Hydrophobic and charged side chains lie close together at this site on SCIN-D, a protein from Staphylococcus aureus. A binder has to cover the greasy patches of its helices and loops while finding partners for the polar groups it shields from water. The binder here is a nanobody, numbered sequentially along its chain, as is the target.

Target sequence: GSTGSSKSETTSHTYQHQALVDQLHELIANTDLNKLSYLNLDAFQKRDILAAHYIAKSAIRTKNLDQMTKAKQRLESIYNSISNPLHSQNN

Starting nanobody: DVQLQASGGGSVQAGGSLRLSCVASQNISRFLSMGWYRQVPGSQRERVALISAERTDYAGSVEGRFTISRDNAKNSIYLQMNNLKPEDSAVYYCRAIGARVYWGQGTQVTVSS

Backbone model:
Amino acid sequence: GSTGSSKSETTSHTYQHQALVDQLHELIANTDLNKLSYLNLDAFQKRDILAAHYIAKSAIRTKNLDQMTKAKQRLESIYNSISNPLHSQNN
Amino acid sequence: DVQLQASGGGSVQAGGSLRLSCVASQNISRFLSMGWYRQVPGSQRERVALISAERTDYAGSVEGRFTISRDNAKNSIYLQMNNLKPEDSAVYYCRAIGARVYWGQGTQVTVSS
Repeated sequence: GSTGSSKSETTSHTYQHQALVDQLHELIANTDLNKLSYLNLDAFQKRDILAAHYIAKSAIRTKNLDQMTKAKQRLESIYNSISNPLHSQNN
Repeated sequence: DVQLQASGGGSVQAGGSLRLSCVASQNISRFLSMGWYRQVPGSQRERVALISAERTDYAGSVEGRFTISRDNAKNSIYLQMNNLKPEDSAVYYCRAIGARVYWGQGTQVTVSS
């Protein structure tokens, strides 16, 4: 067909947008400050996390795919920092 | 597990400078934040300086005199301490926040008048 993608063009455009929205909502939920209380974060760390949440929510609201991708990368970095105490799959 | 090794302490006269180093056993870009705390005997550890990918923060008593920095290639953070005063004498500890809170061994800083 005229669009010829090895994957449906829907996957490359529409589903990518919605998948990204869904991933961002999940990452925001998984980095909620209440879930991170065990780290005894002070205002310094909390400000960084809340700023990342704000940026992600803003990118979703404005439908800015570039900013959504950047927000996802940042939230993934935060999530990976807090979710892998031994790192390896040891456990 | 994550290990943090602090070094660079020593004795210096007031007005002098020291540079502390903290080397981590893993890629420091994976920590949420790192920083320096200090403690005199009989007191609680107090924040000195914090650093994240986006920002730094300093205790008021050291602002303008101390500078925190990081070098991801060397898995290290540093504390440049200038214009040292006797009240800066303490054991300095490196801390990282990731999957949990990690503390290094302390390094002694002694500033004589």

Every structure and outcome below is computed, and none is measured. Each variant is built on, and compared with, the current lead, which at first is the starting nanobody.

Problem: Binder Ala99, in CDR3, shares a backbone hydrogen bond with target Ser81 and rests against Asn84 and Pro85. How is predicted binding affected by p.Ala99Arg?

Solution: Negatively. The variant has no reliable pose, and the lead stands. Arginine could in principle keep a backbone bond, so the contacts leave this decline unexplained.

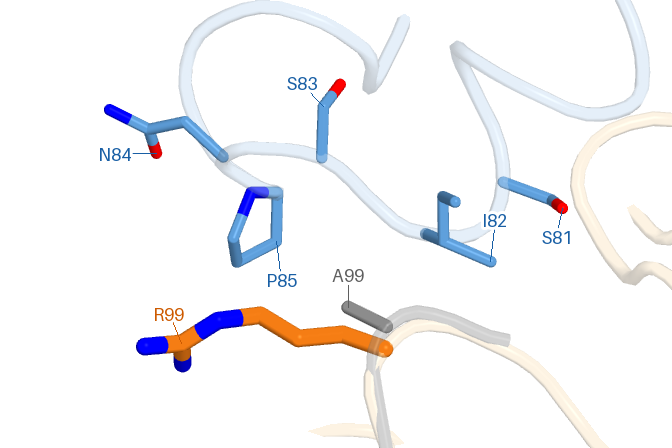
The p.Ala99Arg swap near target Ser81, Asn84 and Pro85, with the old side chain gray, the new one orange and target residues blue. The close-ups each come from a single predicted structure, whose polar contacts are dashed; the text follows the consensus of the predictions, so the two can differ.

Problem: Binder Ile97, in CDR3, packs against target Leu39 and Gln45. If you try p.Ile97Leu, what would you anticipate for binding?

Solution: A steep predicted decline, with no dependable docking, so Ile97 stays. The two side chains are isomers, which suggests that the position of the branch matters here.

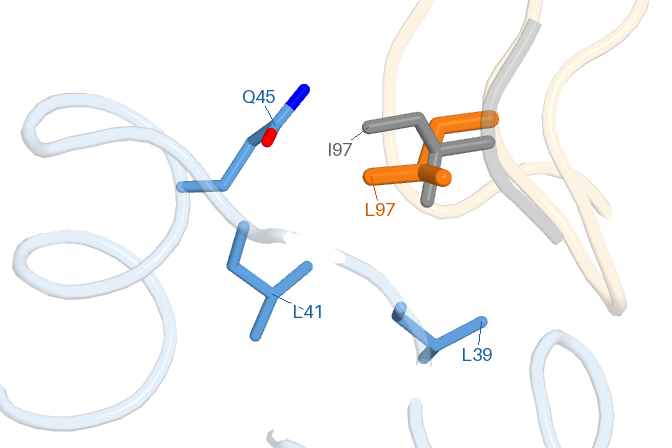
The p.Ile97Leu swap beside target Leu39, Leu41 and Gln45.

Problem: Binder Tyr102, in CDR3, only grazes target Pro85. Identify the impact of p.Tyr102Lys on predicted binding strength.

Solution: It decreases sharply, the placement becomes uncertain, and the swap is dropped. So faint a contact hardly accounts for this; tyrosine may instead support the binder's own loop.

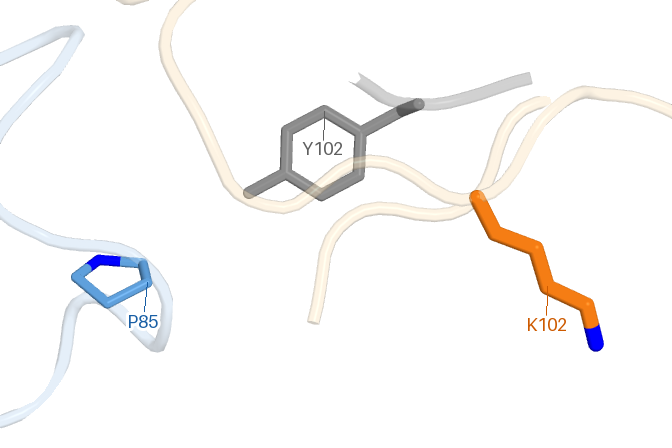
The p.Tyr102Lys swap near target Pro85, overlaid on the lead's pose.

Problem: Binder Arg55, in CDR2, forms a salt bridge with target Asp48 and a hydrogen bond to the Phe44 backbone. It also packs against target Phe44 and Arg47, despite the latter's like charge. Is predicted binding increased, decreased or unchanged by p.Arg55Leu?

Solution: Greatly decreased, with no trustworthy pose, so Arg55 remains. Leucine can pack but cannot pair with Asp48, which probably outweighs any relief from repulsion.

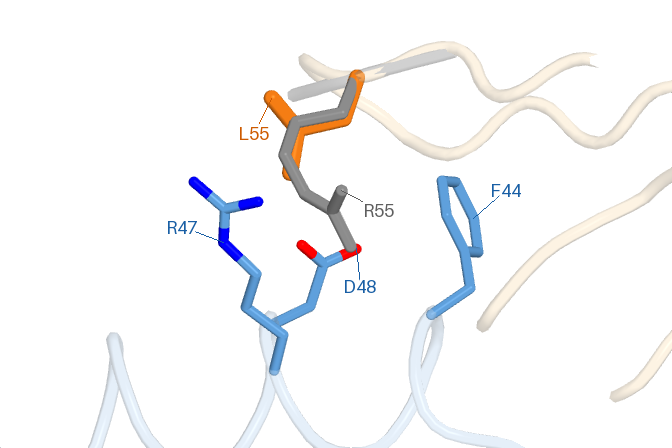
The p.Arg55Leu swap by target Phe44, Arg47 and Asp48, overlaid on the lead's pose.

Problem: In binder CDR2, Leu50 lies against target Phe44, while Glu54 pairs with target Arg74 and sits near the like-charged Asp48. What is p.Leu50Met/p.Glu54Leu likely to do to binding?

Solution: Diminish it, by prediction. The complex is poorly defined, and neither swap is kept. A longer chain at 50 or a nonpolar one among the charges at 54 could be responsible.

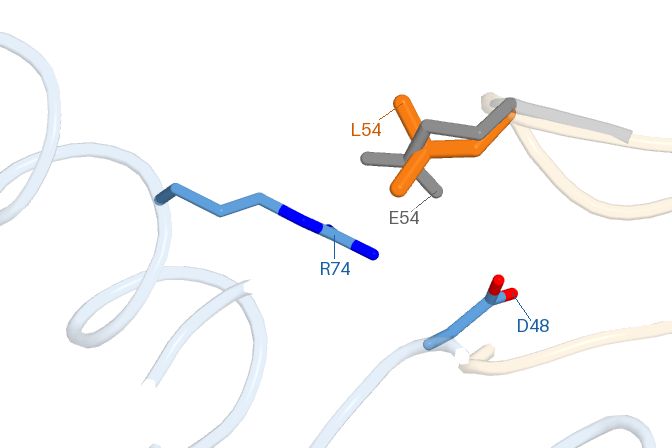
The p.Glu54Leu swap near target Asp48 and Arg74, overlaid on the lead's pose.

Problem: Binder Ser33, in CDR1, touches target Phe44 and hydrogen bonds to Gln45; Ala99 adjoins target Ser81, Asn84 and Pro85. Which is predicted to bind more strongly, p.Ser33Arg/p.Ala99Leu or the current lead?

Solution: The lead, by a wide margin, and it stays. The variant cannot be placed reliably. Arginine may crowd the space that serine fills, though the leucine's share is unknown.

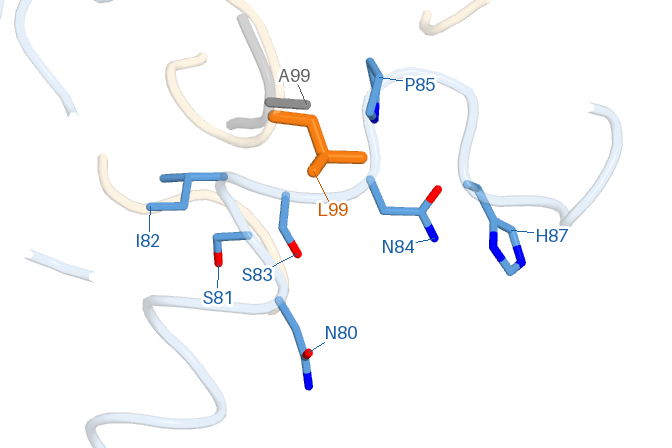
The p.Ala99Leu swap near target Ser81, Asn84 and Pro85, overlaid on the lead's pose.

Problem: Binder Arg55 reaches past target Phe44 and Arg47 to pair with Asp48. How is predicted binding affected by p.Arg55Asp?

Solution: Very negatively; no clear pose emerges, and the swap is discarded. Aspartate might complement target Arg47, but it is short and would probably repel Asp48.

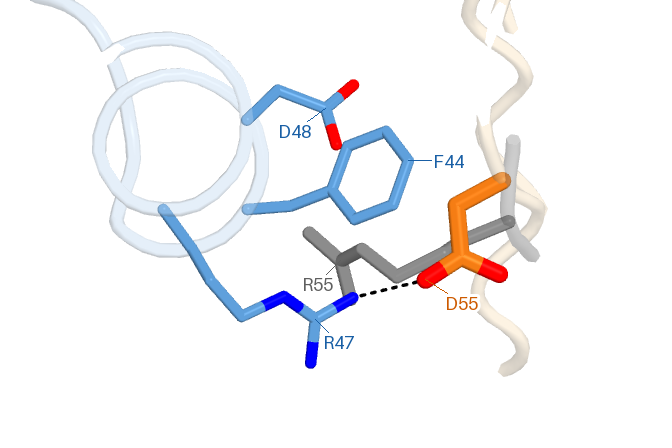
The p.Arg55Asp swap beside target Phe44, Arg47 and Asp48.

Problem: Binder Ser33 bonds to target Gln45, Arg55 pairs with target Asp48, and both touch Phe44. What would you anticipate from p.Ser33Arg/p.Arg55Tyr?

Solution: A large predicted decline, with the docking in doubt, so the lead holds. Tyrosine cannot form the salt bridge, and a new arginine at 33 apparently fails to compensate. Either swap could be harmful.

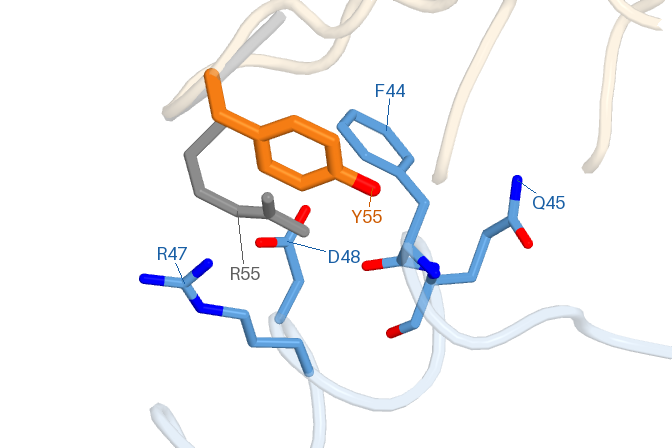
The p.Arg55Tyr swap by target Phe44, Arg47 and Asp48, overlaid on the lead's pose.

Problem: Binder Arg30, in CDR1, hydrogen bonds through its backbone to target Ser81. Gly98, in CDR3, brushes target Leu39, Ser81 and Ile82. Identify the impact of p.Arg30Ala/p.Gly98Trp on predicted binding strength.

Solution: It falls steeply, no dependable complex results, and both swaps are dropped. Alanine retains a backbone, so suspicion falls on tryptophan's bulk replacing glycine, although neither swap is tested alone.

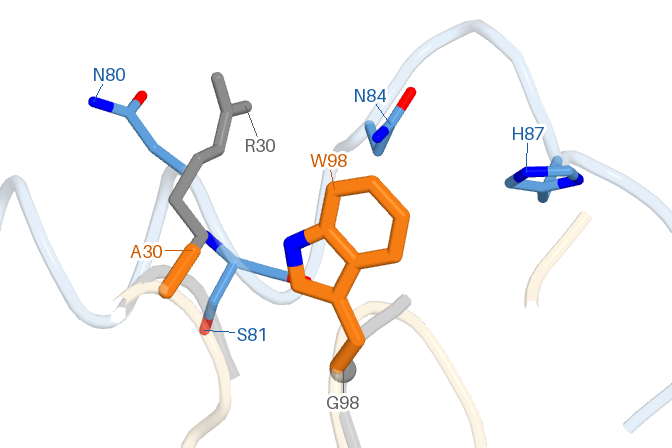
The p.Arg30Ala/p.Gly98Trp swaps near target Asn80, Ser81, Asn84 and His87.

Problem: Binder Tyr102 makes glancing contact with target Pro85. Classify predicted binding with p.Tyr102Phe as increased, decreased or unchanged.

Solution: Decreased, with an uncertain pose, so tyrosine stays. The loss is smaller than with lysine, hinting that ring and hydroxyl both contribute, though the target contacts do not show how.

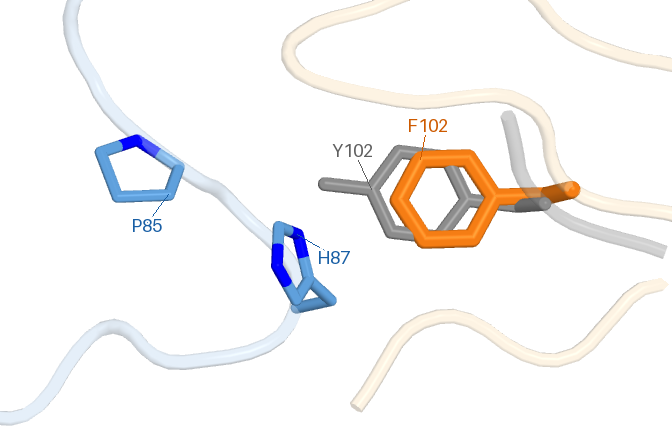
The p.Tyr102Phe swap near target Pro85 and His87.

Problem: Binder Leu50 rests on the ring of target Phe44. What is p.Leu50Ala likely to do to binding?

Solution: Enhance it, by prediction, and this variant becomes the current lead. Ala50 still packs against Phe44, and the binder's framework Arg47 gains a salt bridge with target Asp42. The smaller side chain may let these surfaces settle closer together.

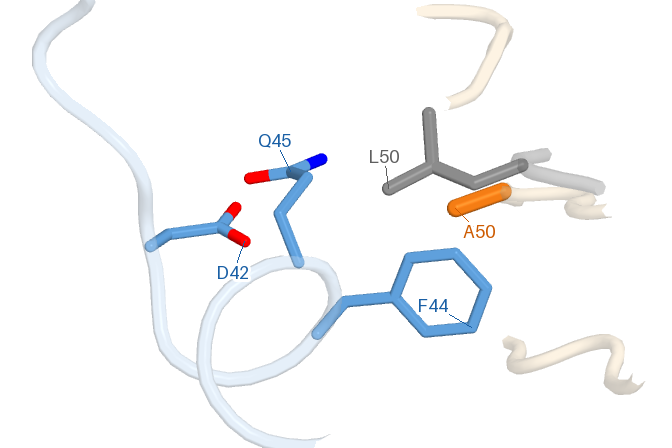
The p.Leu50Ala swap beside target Asp42, Phe44 and Gln45.

Problem: In the current lead, CDR1's Arg30 skims target Ser81 and Pro85, and Leu32 packs against target Gln45 and Ile78. Which is predicted to bind more strongly, p.Arg30Ile/p.Leu32Asn or the lead?

Solution: The lead, by far, and it is retained. The variant finds no convincing placement. Polar asparagine is probably a poor partner for Ile78, but the swap at 30 may also contribute.

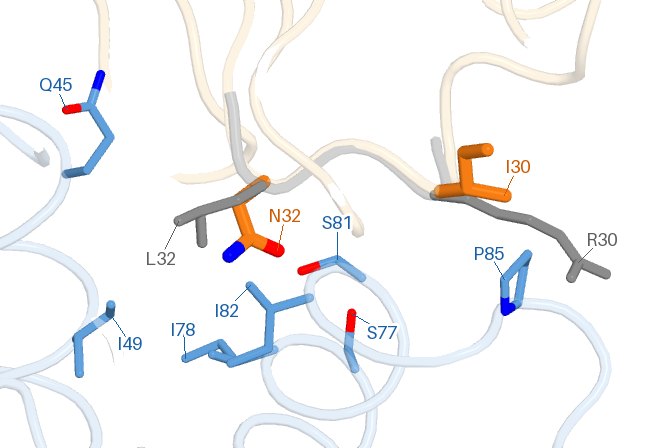
The p.Arg30Ile/p.Leu32Asn swaps near target Gln45, Ile78, Ser81 and Pro85, overlaid on the lead's pose.

Problem: Binder Leu32 contacts target Gln45 and Ile78, while Arg100, in CDR3, just reaches target Leu39. How is predicted binding affected by p.Leu32Ser/p.Arg100Tyr?

Solution: Very negatively. The pose is unresolved and the lead is unchanged. Small, polar serine plausibly leaves hydrophobic surface uncovered, though its effect cannot be separated from the tyrosine's.

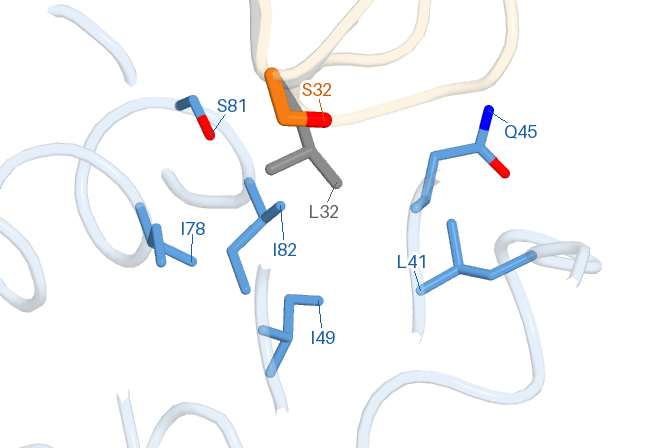
The p.Leu32Ser swap by target Gln45, Ile49 and Ile78, overlaid on the lead's pose.

Problem: Binder Glu54 lies against target Arg74 and forms a salt bridge with it. What would you anticipate from p.Glu54Trp?

Solution: A severe predicted decline, with no credible docking, so Glu54 stays. Tryptophan can stack on arginine, but a large, mostly nonpolar ring may fit badly in this charged corner.

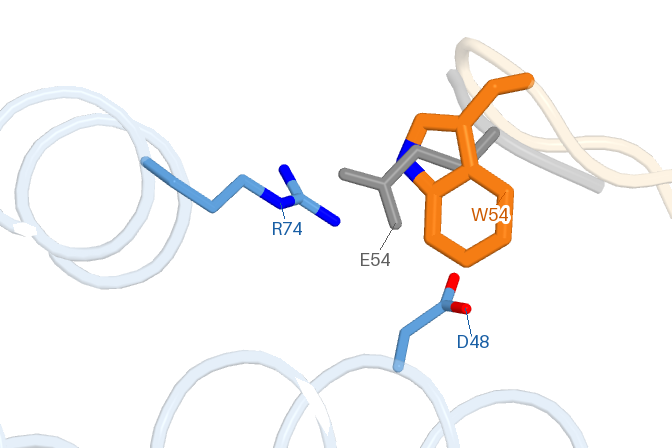
The p.Glu54Trp swap near target Asp48 and Arg74, overlaid on the lead's pose.

Problem: Binder Ile51, in CDR2, scarcely meets target Phe44, and Val101, in CDR3, packs against target Leu39. Identify the impact of p.Ile51Ala/p.Val101Thr on predicted binding strength.

Solution: It increases, and both swaps enter the lead. Ala51 remains marginal to Phe44, while Thr101 hydrogen bonds to the Leu39 backbone. Binder Tyr37 gains a hydrogen bond to target Asp42, binder Arg47 packs against that aspartate, and Ser33 packs against target Gln45.

Meanwhile, Leu32 leaves target Gln45, Glu54 loses its salt bridge, and Arg55 loses its bond to the Phe44 backbone, so those contacts appear dispensable. Threonine, shaped like valine but carrying a hydroxyl, offers a plausible reason for the gain, yet neither swap can claim it alone.

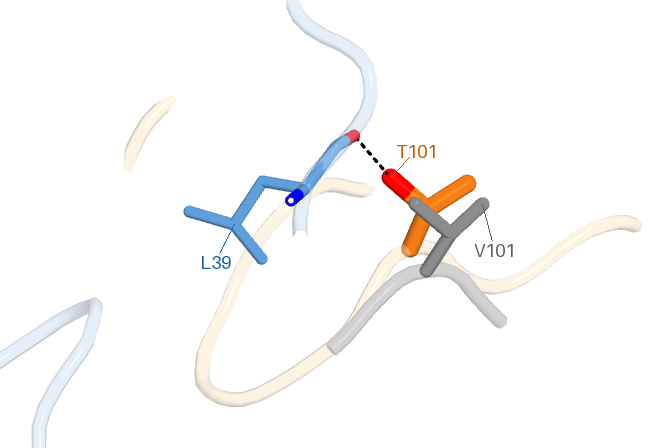
The p.Val101Thr swap beside target Leu39.

Problem: Binder Leu32 now rests against target Ile78 and Ile82. Is predicted binding increased, decreased or unchanged by p.Leu32Trp?

Solution: Increased, making this the current lead. Trp32 keeps those partners, adds target Leu36, Leu41, Gln45 and Ile49, and hydrogen bonds to Asp48. Its indole seems to fill a hydrophobic hollow that leucine only partly occupies, while offering an NH to the acid at the rim. That apparently outweighs the loss of Ser33's packing on target Gln45, Ile97's on Leu41, and binder Arg95's bond to the Leu39 backbone.

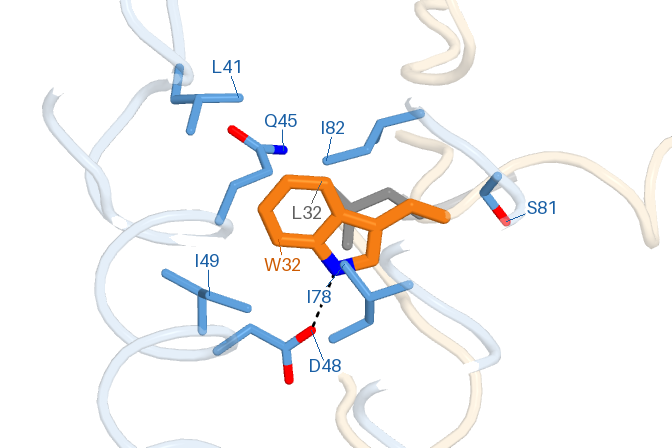
The p.Leu32Trp swap among target Leu41, Gln45, Asp48, Ile49, Ile78 and Ile82.

Problem: In this lead, binder Ala99 still shares a backbone hydrogen bond with target Ser81. What is p.Ala99Arg likely to do to binding now?

Solution: Essentially nothing, by prediction, so alanine stays. Arg99 preserves the backbone bond and adds no notable contact. The same swap hurts the starting design, so tolerance seems to depend on the rest of the interface.

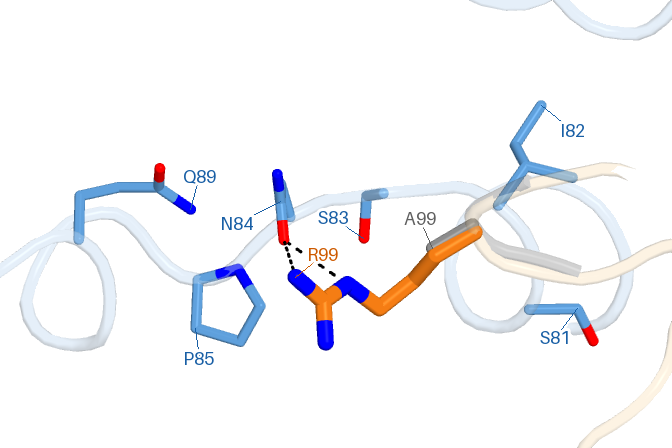
The p.Ala99Arg swap near target Ser81, Asn84, Pro85 and Gln89.

Problem: Binder Phe31, in CDR1, lightly brushes target Ser81. Which is predicted to bind more strongly, p.Phe31Glu or the current lead?

Solution: The lead, by a long way, and the swap is rejected. The variant has no settled pose. The slight contact explains little; the ring may help shape the loop that presents Trp32.

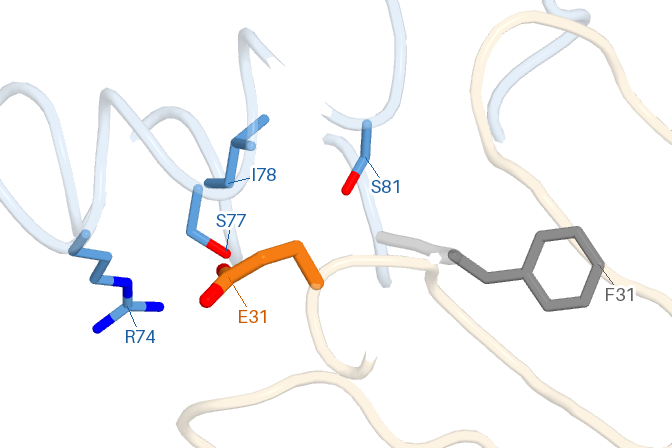
The p.Phe31Glu swap near target Arg74, Ile78 and Ser81, overlaid on the lead's pose.

The best design overall is p.Leu32Trp/p.Leu50Ala/p.Ile51Ala/p.Val101Thr. It has a confidently modelled interface and is predicted to bind far better than the start.

Final nanobody: DVQLQASGGGSVQAGGSLRLSCVASQNISRFWSMGWYRQVPGSQRERVAAASAERTDYAGSVEGRFTISRDNAKNSIYLQMNNLKPEDSAVYYCRAIGARTYWGQGTQVTVSS

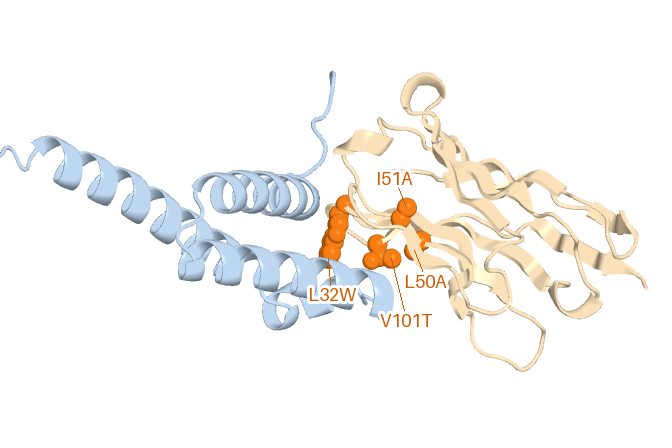
The whole final complex, with the target pale blue, the binder pale orange and side chains that differ from the start as orange spheres.

Against this target, the predictions favor a large aromatic at binder position 32, covering target Leu36, Leu41, Ile49, Ile78 and Ile82 and donating a hydrogen bond to Asp48. Around target Phe44 they favor small side chains: alanine at 50, and serines at 33 and 52 that bond to target Gln45 and Asp48 respectively. Target Leu39 suits isoleucine at 97 and accepts threonine at 101, while Ser81 is held by the backbone at binder positions 30 and 99.

The favored designs also answer the target's charges. Binder Arg55 pairs with target Asp48 and Asp57 with target Arg47, while binder Tyr37, Arg47 and Arg95 gather around target Asp42.

The predictions argue against removing the positive charge at 55, putting a bulky nonpolar residue at 54, or replacing Ile97, Phe31 or Tyr102, even though the last two hardly meet the target. Less certainly, since the evidence comes from paired swaps, they discourage small polar residues at 32 and bulk at 33 or 98.